# Shaping an antibody interface on a DUF2249 domain

The starting design is an antibody Fv set against a largely helical surface of a bacterial DUF2249 domain-containing protein. All structures here are models, and every judgment of stronger, weaker or unchanged binding comes from computation rather than measurement.

Target: MNIEDRIILDVRNIIPRERHPKIFNTFDGLRAGEMMVLINDHDPKPLKYQLEAERPGQMEWKYIEQGPDIWKVEIVKK

Starting design: VH: EVHLLESGGNLVQPGGSLRLSCAASGFTINDHIMSWVRQAPGKGLEWVSGVMPNTDKTDYADAVKGRFTITRDNSKNTLYLQMNSLRAEDTAIYYCAKLEFKDFGLVIVSWGQGTLVTVSS VL: DIQMTQSPSSLSASVGDRVTITCQASQDIDFYLAWYQQKPGKAPELRIYDADILHTGVPSRFSGSGSGTDFTFTISSLQPEDIATYYCQQGFYVSLTFGPGTKVDIK

A model of the two together, with the target as the first chain:
């Protein structure tokens, strides 16, 4: 895996209600084995639940920074 | 139209067992998080259990862990709650609930009419 | 678990009055807050989701506000058909939790 296979999506300056479409569009655009790094201003745990429900078996989730101000999650497309 | 119909509520003695059913129509239950929510007489709403779509991943309120089992039969489009070792405090109306994500947040968009479980000597 | 509280536990008001109910979460839940109306003998019904968005078909006299931990539900002009118990619910975790409810009656 190299840096060119990683997409960094920082949503902290996006209106919270607009974040969902952006995150899902980015995730759906990943090919198997590619990953994205999500940067958020709060725990994105609800997103984890929604990905598990709507994209079952398609992702791996790893927190790389857990607040309090900055939350970073590595999301791998399987 | 979305419809949820609970059944199986009954009078049962402490220590007994019941199985509740929730027949769903107008949608596929495996496409949604499905939950049971109960309400004791004159009391508030209490989430009991939920099951994720497409997996067997389940979760339970502490008060029912080890005693209740939520299951889903996709071929019958039906949700179940197996209740064992029933106690007086399990007396409640049990609602079947269909959840949706609004943005990322979980919301109950459809409720059944409920089925009454009474646990009494 | 996220603990939800509501105030008041009950209230009585006259037709046409403004009614306000508050809900507090034990931790920051952003805007992931819903309000349900339960009329006597009936199942609950969704009224507001995402703290301030009216569910389809809900009369405009209902409104919600807040974010983080503090939320408010308002009926701008109470009607007889609004007699019910109102519950807030956090949607941040799959293990949903509800406020204890606020019973609204007409004087």
């Amino acid at each position: 895996m190299n840096i060119e296979d990683r997409i960094i999506l920082d949503v902290r300056n996006i209106i919270p209600r607009e974040r969902h479409p952006k995150i899902f569009n980015t995730f759906d655009g990943l090919r198997a084995g590619e990953m994205m790094v999500l940067i958020n201003d709060h725990d994105p745990k609800p997103l984890k639940y929604q990905l598990e429900a709507e994209r079952p078996g398609q992702m791996e989730w790893k927190y790389i920074e857990q607040g309090p101000d900055i939350w970073k999650v590595e999301i791998v497309k399987k | 139209e979305v419809h949820l119909l609970e059944s199986g509520g009954n009078l049962v003695q402490p220590g007994g067992s019941l199985r509740l059913s929730c027949a769903a129509s107008g949608f596929t239950i495996n496409d949604h998080i499905m939950s049971w929510v109960r309400q004791a007489p004159g009391k508030g709403l209490e989430w009991v259990s939920g099951v994720m779509p497409n997996t067997d991943k389940t979760d339970y309120a502490d008060a029912v862990k080890g005693r209740f089992t939520i299951t889903r039969d996709n071929s019958k489009n039906t949700l179940y709650l197996q209740m064992n070792s029933l106690r007086a405090e399990d007396t409640a109306i049990y609602y079947c609930a269909k959840l949706e994500f609004k943005d990322f947040g979980l919301v109950i968009v459809s409720w059944g009419q409920g089925t009454l479980v009474t646990v009494s000597s | 678990d996220i603990q939800m509280t509501q105030s008041p536990s009950s209230l009585s008001a006259s037709v046409g009055d403004r009614v306000t109910i508050t809900c507090q979460a034990s931790q920051d839940i952003d805007f992931y807050l819903a309000w349900y109306q339960q009329k006597p003998g009936k199942a609950p019904e969704l009224r507001i989701y995402d703290a301030d968005i009216l569910h389809t078909g809900v009369p405009s006299r209902f409104s919600g506000s807040g974010s983080g931990t503090d939320f408010t539900f308002t009926i701008s002009s109470l009607q007889p058909e609004d007699i019910a118990t109102y519950y807030c619910q956090q949607g941040f975790y799959v293990s949903l939790t509800f406020g204890p409810g606020t019973k609204v009656d007409i004087k």

Binder residues carry H: or L: for the heavy or light chain, numbered sequentially along each. Unprefixed residues belong to the target.

The heavy-chain loops cover the helix bearing Y49, E52 and A53, while H:F104 reaches toward H20. Light-chain CDR1 and CDR2 meet P16 and R17, and its CDR3 lies against H42, K45, P46 and Y49. Each variant is made from, and compared with, the best design so far, called the working design.

## 1. H:K57R + L:Y32S + L:V94D

H:K57 forms a salt bridge with E52, close to K48. L:Y32 rests on P46, and L:V94 on Y49.

Computed binding goes down, and the starting design stays. The variant cannot be placed reliably on the target, so its contacts are unknown. Trading two packing side chains for small polar ones may be the cost.

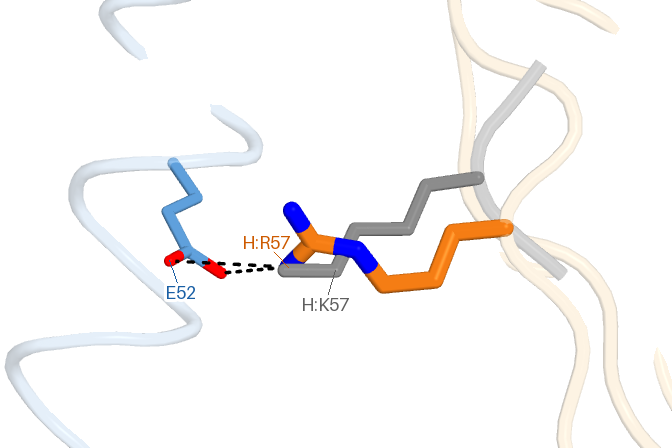
H:K57R beside E52, with the old side chain gray, the new one orange and the target blue. Each close-up shows one of several predicted models, with close polar atoms joined by dashes; the text follows the consensus of the predictions, so the two can differ.

## 2. H:D103G + L:D30V + L:V94I

H:D103 only grazes H20 and Q50, as L:D30 does P16 and H42. L:V94 sits against Y49.

This variant comes out ahead in the prediction and becomes the working design. L:V30 packs against P16 and H42, L:I94 adds a backbone hydrogen bond to its contact with Y49, and H:G103 makes no lasting contact. H:F104 exchanges R19, I23 and L47 for P21, and H:L106 reaches Y49. Nonpolar packing in place of poorly engaged charges plausibly helps, though no substitution is tested alone.

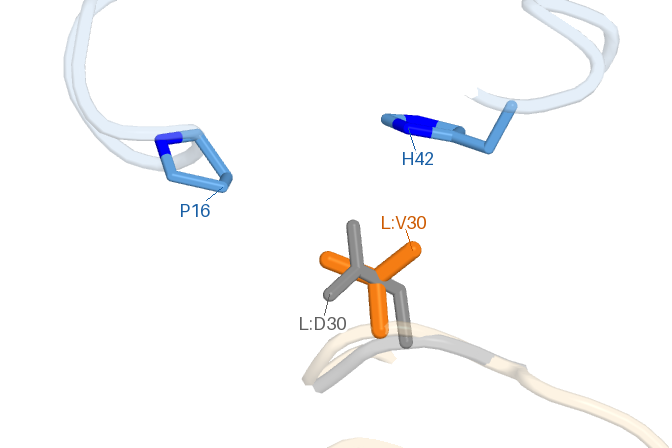
L:D30V with P16 and H42.

## 3. H:D31S

H:D31, in CDR1, has no stable contact with the target.

Computed binding is essentially unchanged, so the substitution is not kept. Serine makes no stable contact either, suggesting that this charge matters little.

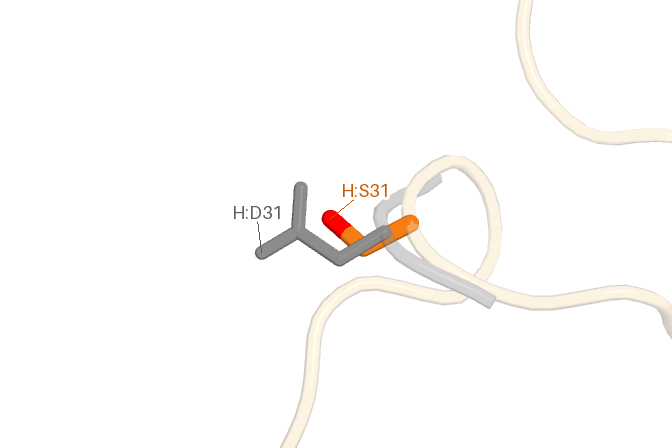
H:D31S, with no target residue near enough to draw.

## 4. H:L99I + L:G91A + L:Y93D

Neither H:L99 nor L:G91 engages the target steadily. L:Y93 hydrogen-bonds to D43 and leans on K45.

Computed binding goes up, and all three are carried forward. L:D93 forms a salt bridge with K45 and a hydrogen bond to Y49, although L:I94 loses its backbone bond. A carboxylate suits the lysine and the tyrosine hydroxyl, making it the likeliest contributor. The other two still make no steady contact but could influence loop shape.

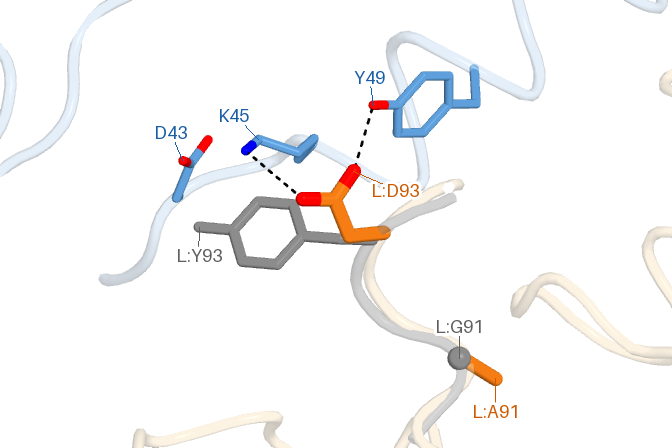
L:Y93D and L:G91A with D43, K45 and Y49.

## 5. H:M52Y

H:M52, in CDR2, lies against Y49 and E52.

Tyrosine comes out behind in the prediction, and methionine stays. The same two residues are touched, so the contacts do not explain the loss. A rigid ring may fit here less comfortably than a flexible chain.

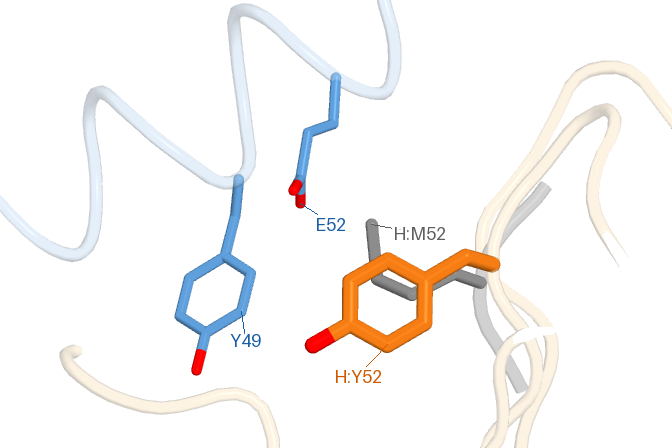
H:M52Y with Y49 and E52.

## 6. H:K102G

H:K102 belongs to CDR3 but holds no steady contact with the target.

With this substitution alone, computed binding goes up, and it joins the working design. Glycine gains no contact, so the effect is presumably indirect. It may let the loop bend more easily between H:F101 and H:F104, or remove an unhelpful charge.

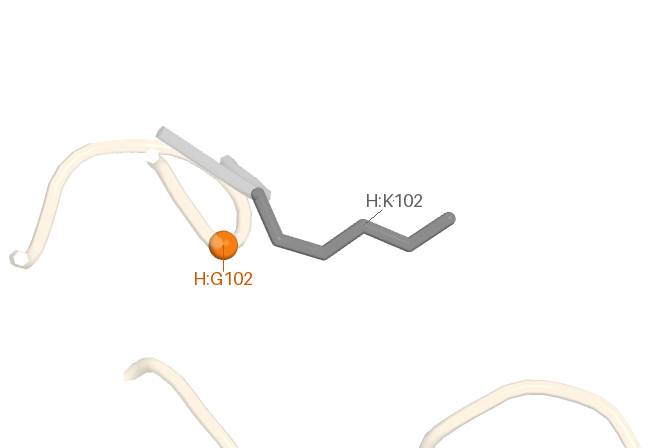
H:K102G, with no target residue within drawing range.

## 7. H:I33D + L:V30I + L:F92Y

H:I33 brushes Y49, L:V30 touches P16 and H42, and L:F92 lies across D43, K45 and P46.

Computed binding goes down sharply, and the variant is set aside. H:D33 has no stable partner, and L:I30 loses P16. L:Y92 touches H42 and P46 and hydrogen-bonds to the D43 backbone, but neither it nor L:D93 packs against K45. The new bond apparently cannot offset the lost packing or the added charge.

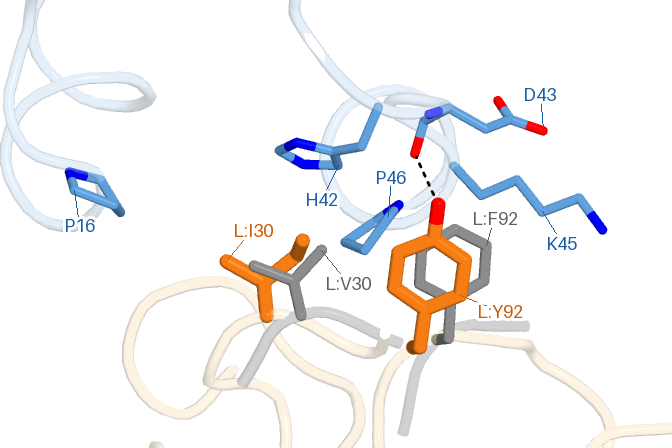
L:F92Y and L:V30I with P16, H42, D43, K45 and P46.

## 8. H:D31S + H:M52F + L:F92I

H:D31 now skims A53. H:M52 contacts Y49 and E52, while L:F92 covers D43, K45 and P46.

The combination comes out far behind in the prediction and is dropped. H:S31 and H:F52 keep the old contacts, but L:I92 reaches only P46. L:V30 loses P16, and the hydrogen bond from L:Y32 moves from H20 to H42. Since H:D31S was neutral earlier, suspicion falls on the reduced coverage at L:92 and another ring at H:52.

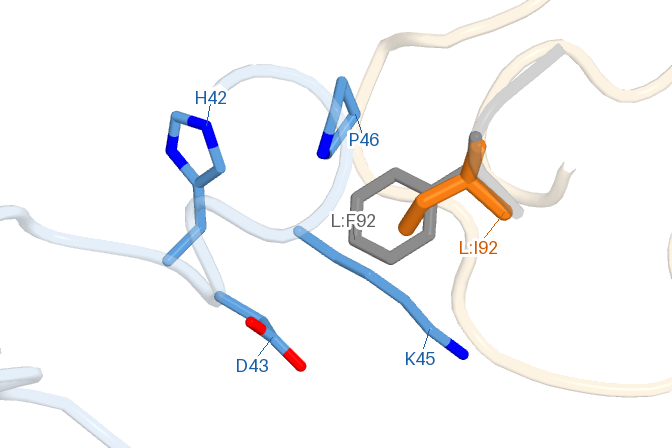
L:F92I with H42, D43, K45 and P46.

## 9. H:P53Y + H:N54L + L:I94W

H:P53 rests on A53, H:N54 on P56, and L:I94 on Y49.

Here computed binding goes down, leaving the working design unchanged. H:Y53 hydrogen-bonds to E52 and the Y49 backbone, and L:W94 still meets Y49. However, H:L54 hardly reaches P56, H:M52 loses E52, and the H:K57 salt bridge breaks. The tyrosine seems to gain its contacts at its neighbours' expense.

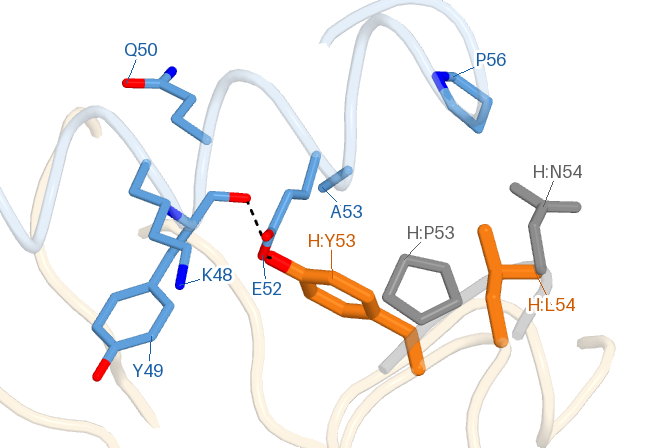
H:P53Y and H:N54L with Y49, E52, A53 and P56.

## 10. H:M52K + L:I53N + L:S95K

H:M52 packs against Y49 and E52. L:I53 just grazes R17, and L:S95 has no consistent partner.

The prediction puts this variant ahead, and it becomes the working design. H:K52 keeps the Y49 packing and takes over the E52 salt bridge from H:K57, despite lying near the positive K48. L:I94 regains its backbone bond, while H:N54 leaves P56. L:N53 and L:K95 add no contacts. Lysine at H:52 probably helps by combining a flexible hydrocarbon stem with a charged tip, though its effect is not isolated.

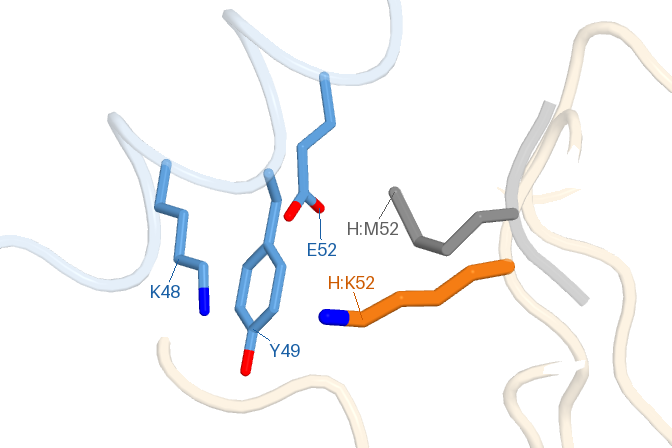
H:M52K with K48, Y49 and E52.

## 11. H:F104L + H:L106I + L:V30I

H:F104 sits against H20 and P21, H:L106 against Y49, and L:V30 against P16 and H42.

Computed binding goes down steeply, and none is kept. H:L104 trades P21 for R17, and L:I30 again misses P16. H:I106 keeps Y49, but H:K52 loses its packing there and L:I94 its backbone bond. All three substitutions preserve hydrophobicity, so shape probably matters at one or more of these sites.

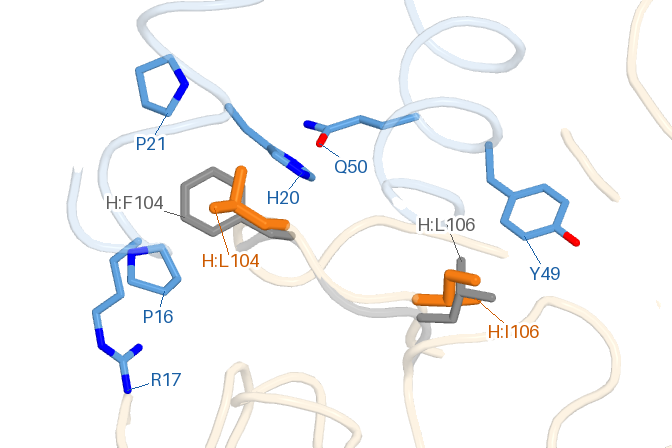
H:F104L and H:L106I with R17, H20, P21 and Y49.

## 12. H:K52R + L:A51Y + L:F92L

H:K52 spans Y49 and E52, L:A51 scarcely meets R17, and L:F92 covers D43, K45 and P46.

This set comes out far behind in the prediction and is discarded. H:R52 loses both partners while remaining near K48, L:L92 retains only P46, and L:Y51 gains nothing. Y49 also loses its hydrogen bonds with L:D93 and L:I94. Weakened contacts from both chains to the same helix could account for the drop.

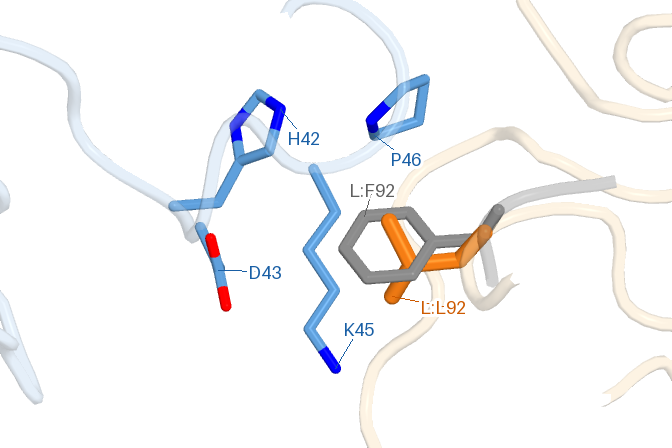
L:F92L with H42, D43, K45 and P46.

## 13. H:F104L + H:L106F + L:D50Q

H:F104 contacts H20 and P21, H:L106 touches Y49, and L:D50 makes a backbone hydrogen bond with R17.

Computed binding goes down by a wide margin, so the working design stands. H:F106 and L:Q50 preserve their contacts, but H:L104 has no steady partner. The H:K52 salt bridge and the H:P53 contact with A53 also vanish, suggesting that the disturbance spreads from CDR3 to CDR2.

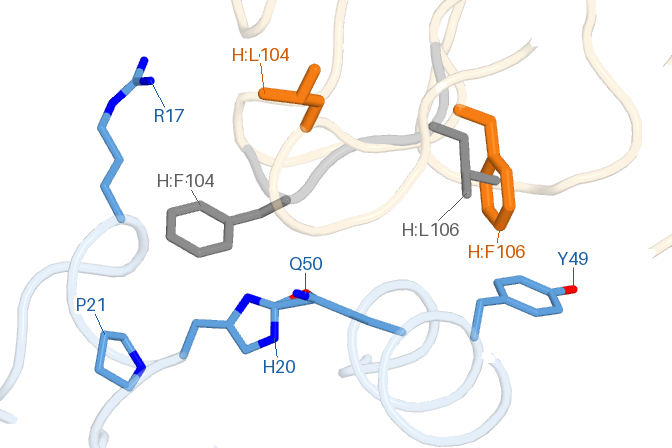
H:F104L and H:L106F with H20, P21, Y49 and Q50.

## 14. H:K52H + H:F101Y + L:F92H

H:K52 engages Y49 and E52. H:F101 nestles against Y49, Q50 and A53, and L:F92 against D43, K45 and P46.

The variant lands far behind in the prediction and is not adopted. No dependable pose emerges from which to read contacts. Histidine is shorter than lysine and usually uncharged, and both phenylalanine sites become more polar; any of these changes could be responsible.

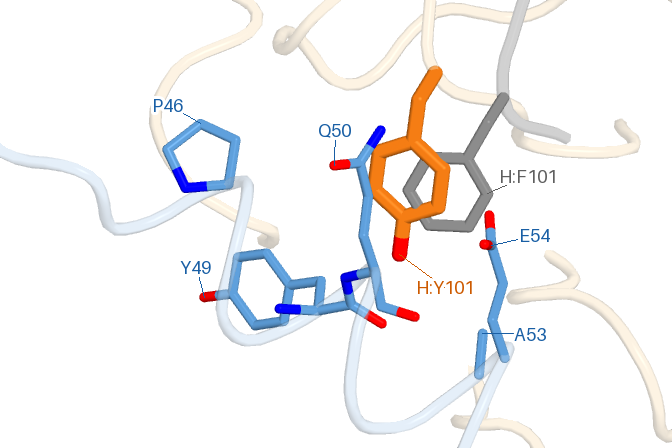
H:F101Y with P46, Y49, Q50, A53 and E54.

## 15. H:K52R + L:D52F + L:I94F

H:K52 pairs with E52 and touches Y49, and L:D52 pairs with R17. L:I94 meets Y49 through packing and a backbone hydrogen bond.

Computed binding goes down heavily, and the variant is rejected. This time H:R52 keeps the lysine's contacts, pointing toward the light chain. L:F52 loses the R17 salt bridge, L:F94 loses the backbone bond, and packing on P16, R17 and P21 thins. Removing the charge partner of R17 may loosen that side of the interface.

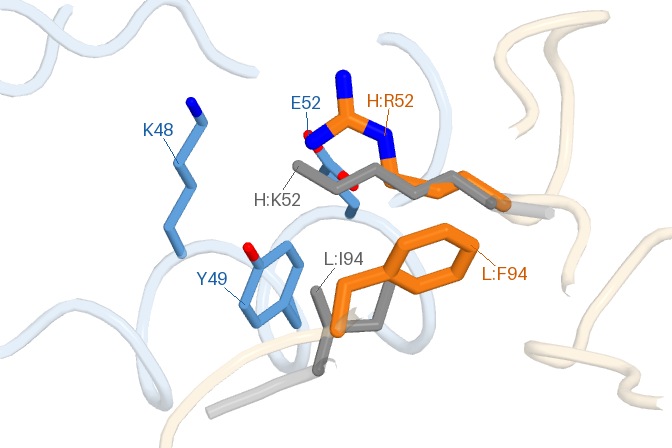
H:K52R and L:I94F with K48, Y49 and E52.

## 16. H:F104L + L:Y32S + L:I94E

H:F104 lies on H20 and P21. L:Y32 hydrogen-bonds to H20 and rests on P46, and L:I94 holds Y49.

In the prediction this variant comes out far behind, and the working design is retained. H:L104 shifts to P16, L:S32 only skims P46, and L:E94 touches Y49 but brings its negative charge near E52. H:G103 gains a backbone bond to H20, evidently too little to make up for two missing rings and likely charge repulsion.

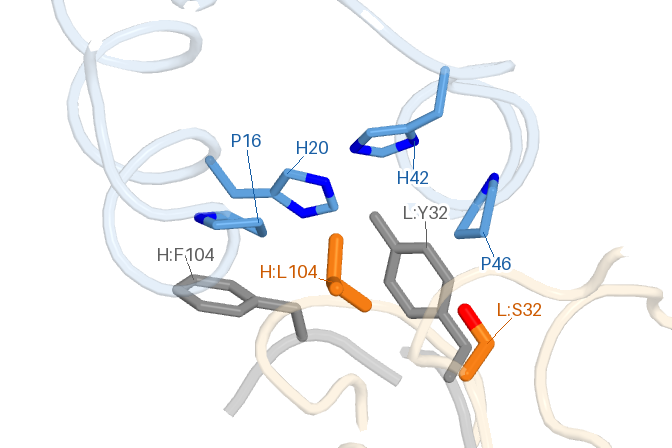
H:F104L and L:Y32S with P16, H20, H42 and P46, the old binder overlaid on the new pose.

## The resulting design

The best design is variant 10, which accumulates the substitutions of variants 2, 4, 6 and 10. It comes out far ahead of the start in the prediction, with a confidently modelled interface.

Final design: VH: EVHLLESGGNLVQPGGSLRLSCAASGFTINDHIMSWVRQAPGKGLEWVSGVKPNTDKTDYADAVKGRFTITRDNSKNTLYLQMNSLRAEDTAIYYCAKIEFGGFGLVIVSWGQGTLVTVSS VL: DIQMTQSPSSLSASVGDRVTITCQASQDIVFYLAWYQQKPGKAPELRIYDADNLHTGVPSRFSGSGSGTDFTFTISSLQPEDIATYYCQQAFDIKLTFGPGTKVDIK

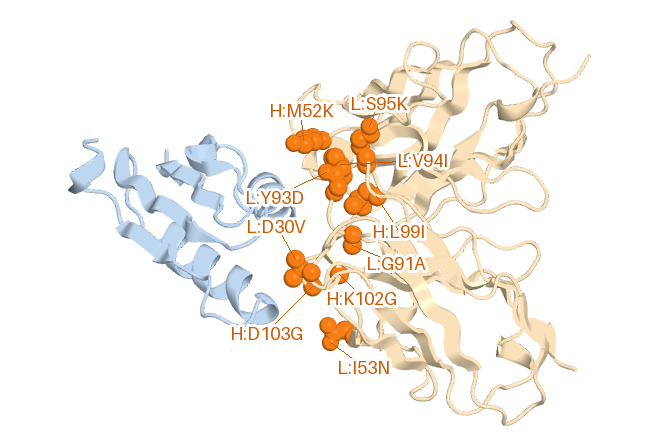
The whole final complex, target pale blue and binder pale orange, with side chains that differ from the start as orange spheres.

## What the target wants

The predictions favor surrounding Y49 with nonpolar surface from H:F101, H:L106, L:I94 and the stem of H:K52. They favor phenylalanine at H:104 against H20 and P21 and at L:92 across D43, K45 and P46, with tyrosine at L:32 between H20 and P46. Compact L:V30 and aromatic L:F31 cover P16.

The preferred charges have partners: H:K52 with E52, L:D93 with K45, and L:D52 with R17. In heavy-chain CDR3, glycine is favored over lysine at H:102 despite making no steady contact.

The models argue against rings at H:52, acids or large aromatics at L:94, isoleucine at L:30, and replacing the rings at H:104, L:32 and L:92. Only H:M52Y and H:K102G shift computed binding as isolated substitutions, so the other preferences are inferences from combinations and contacts.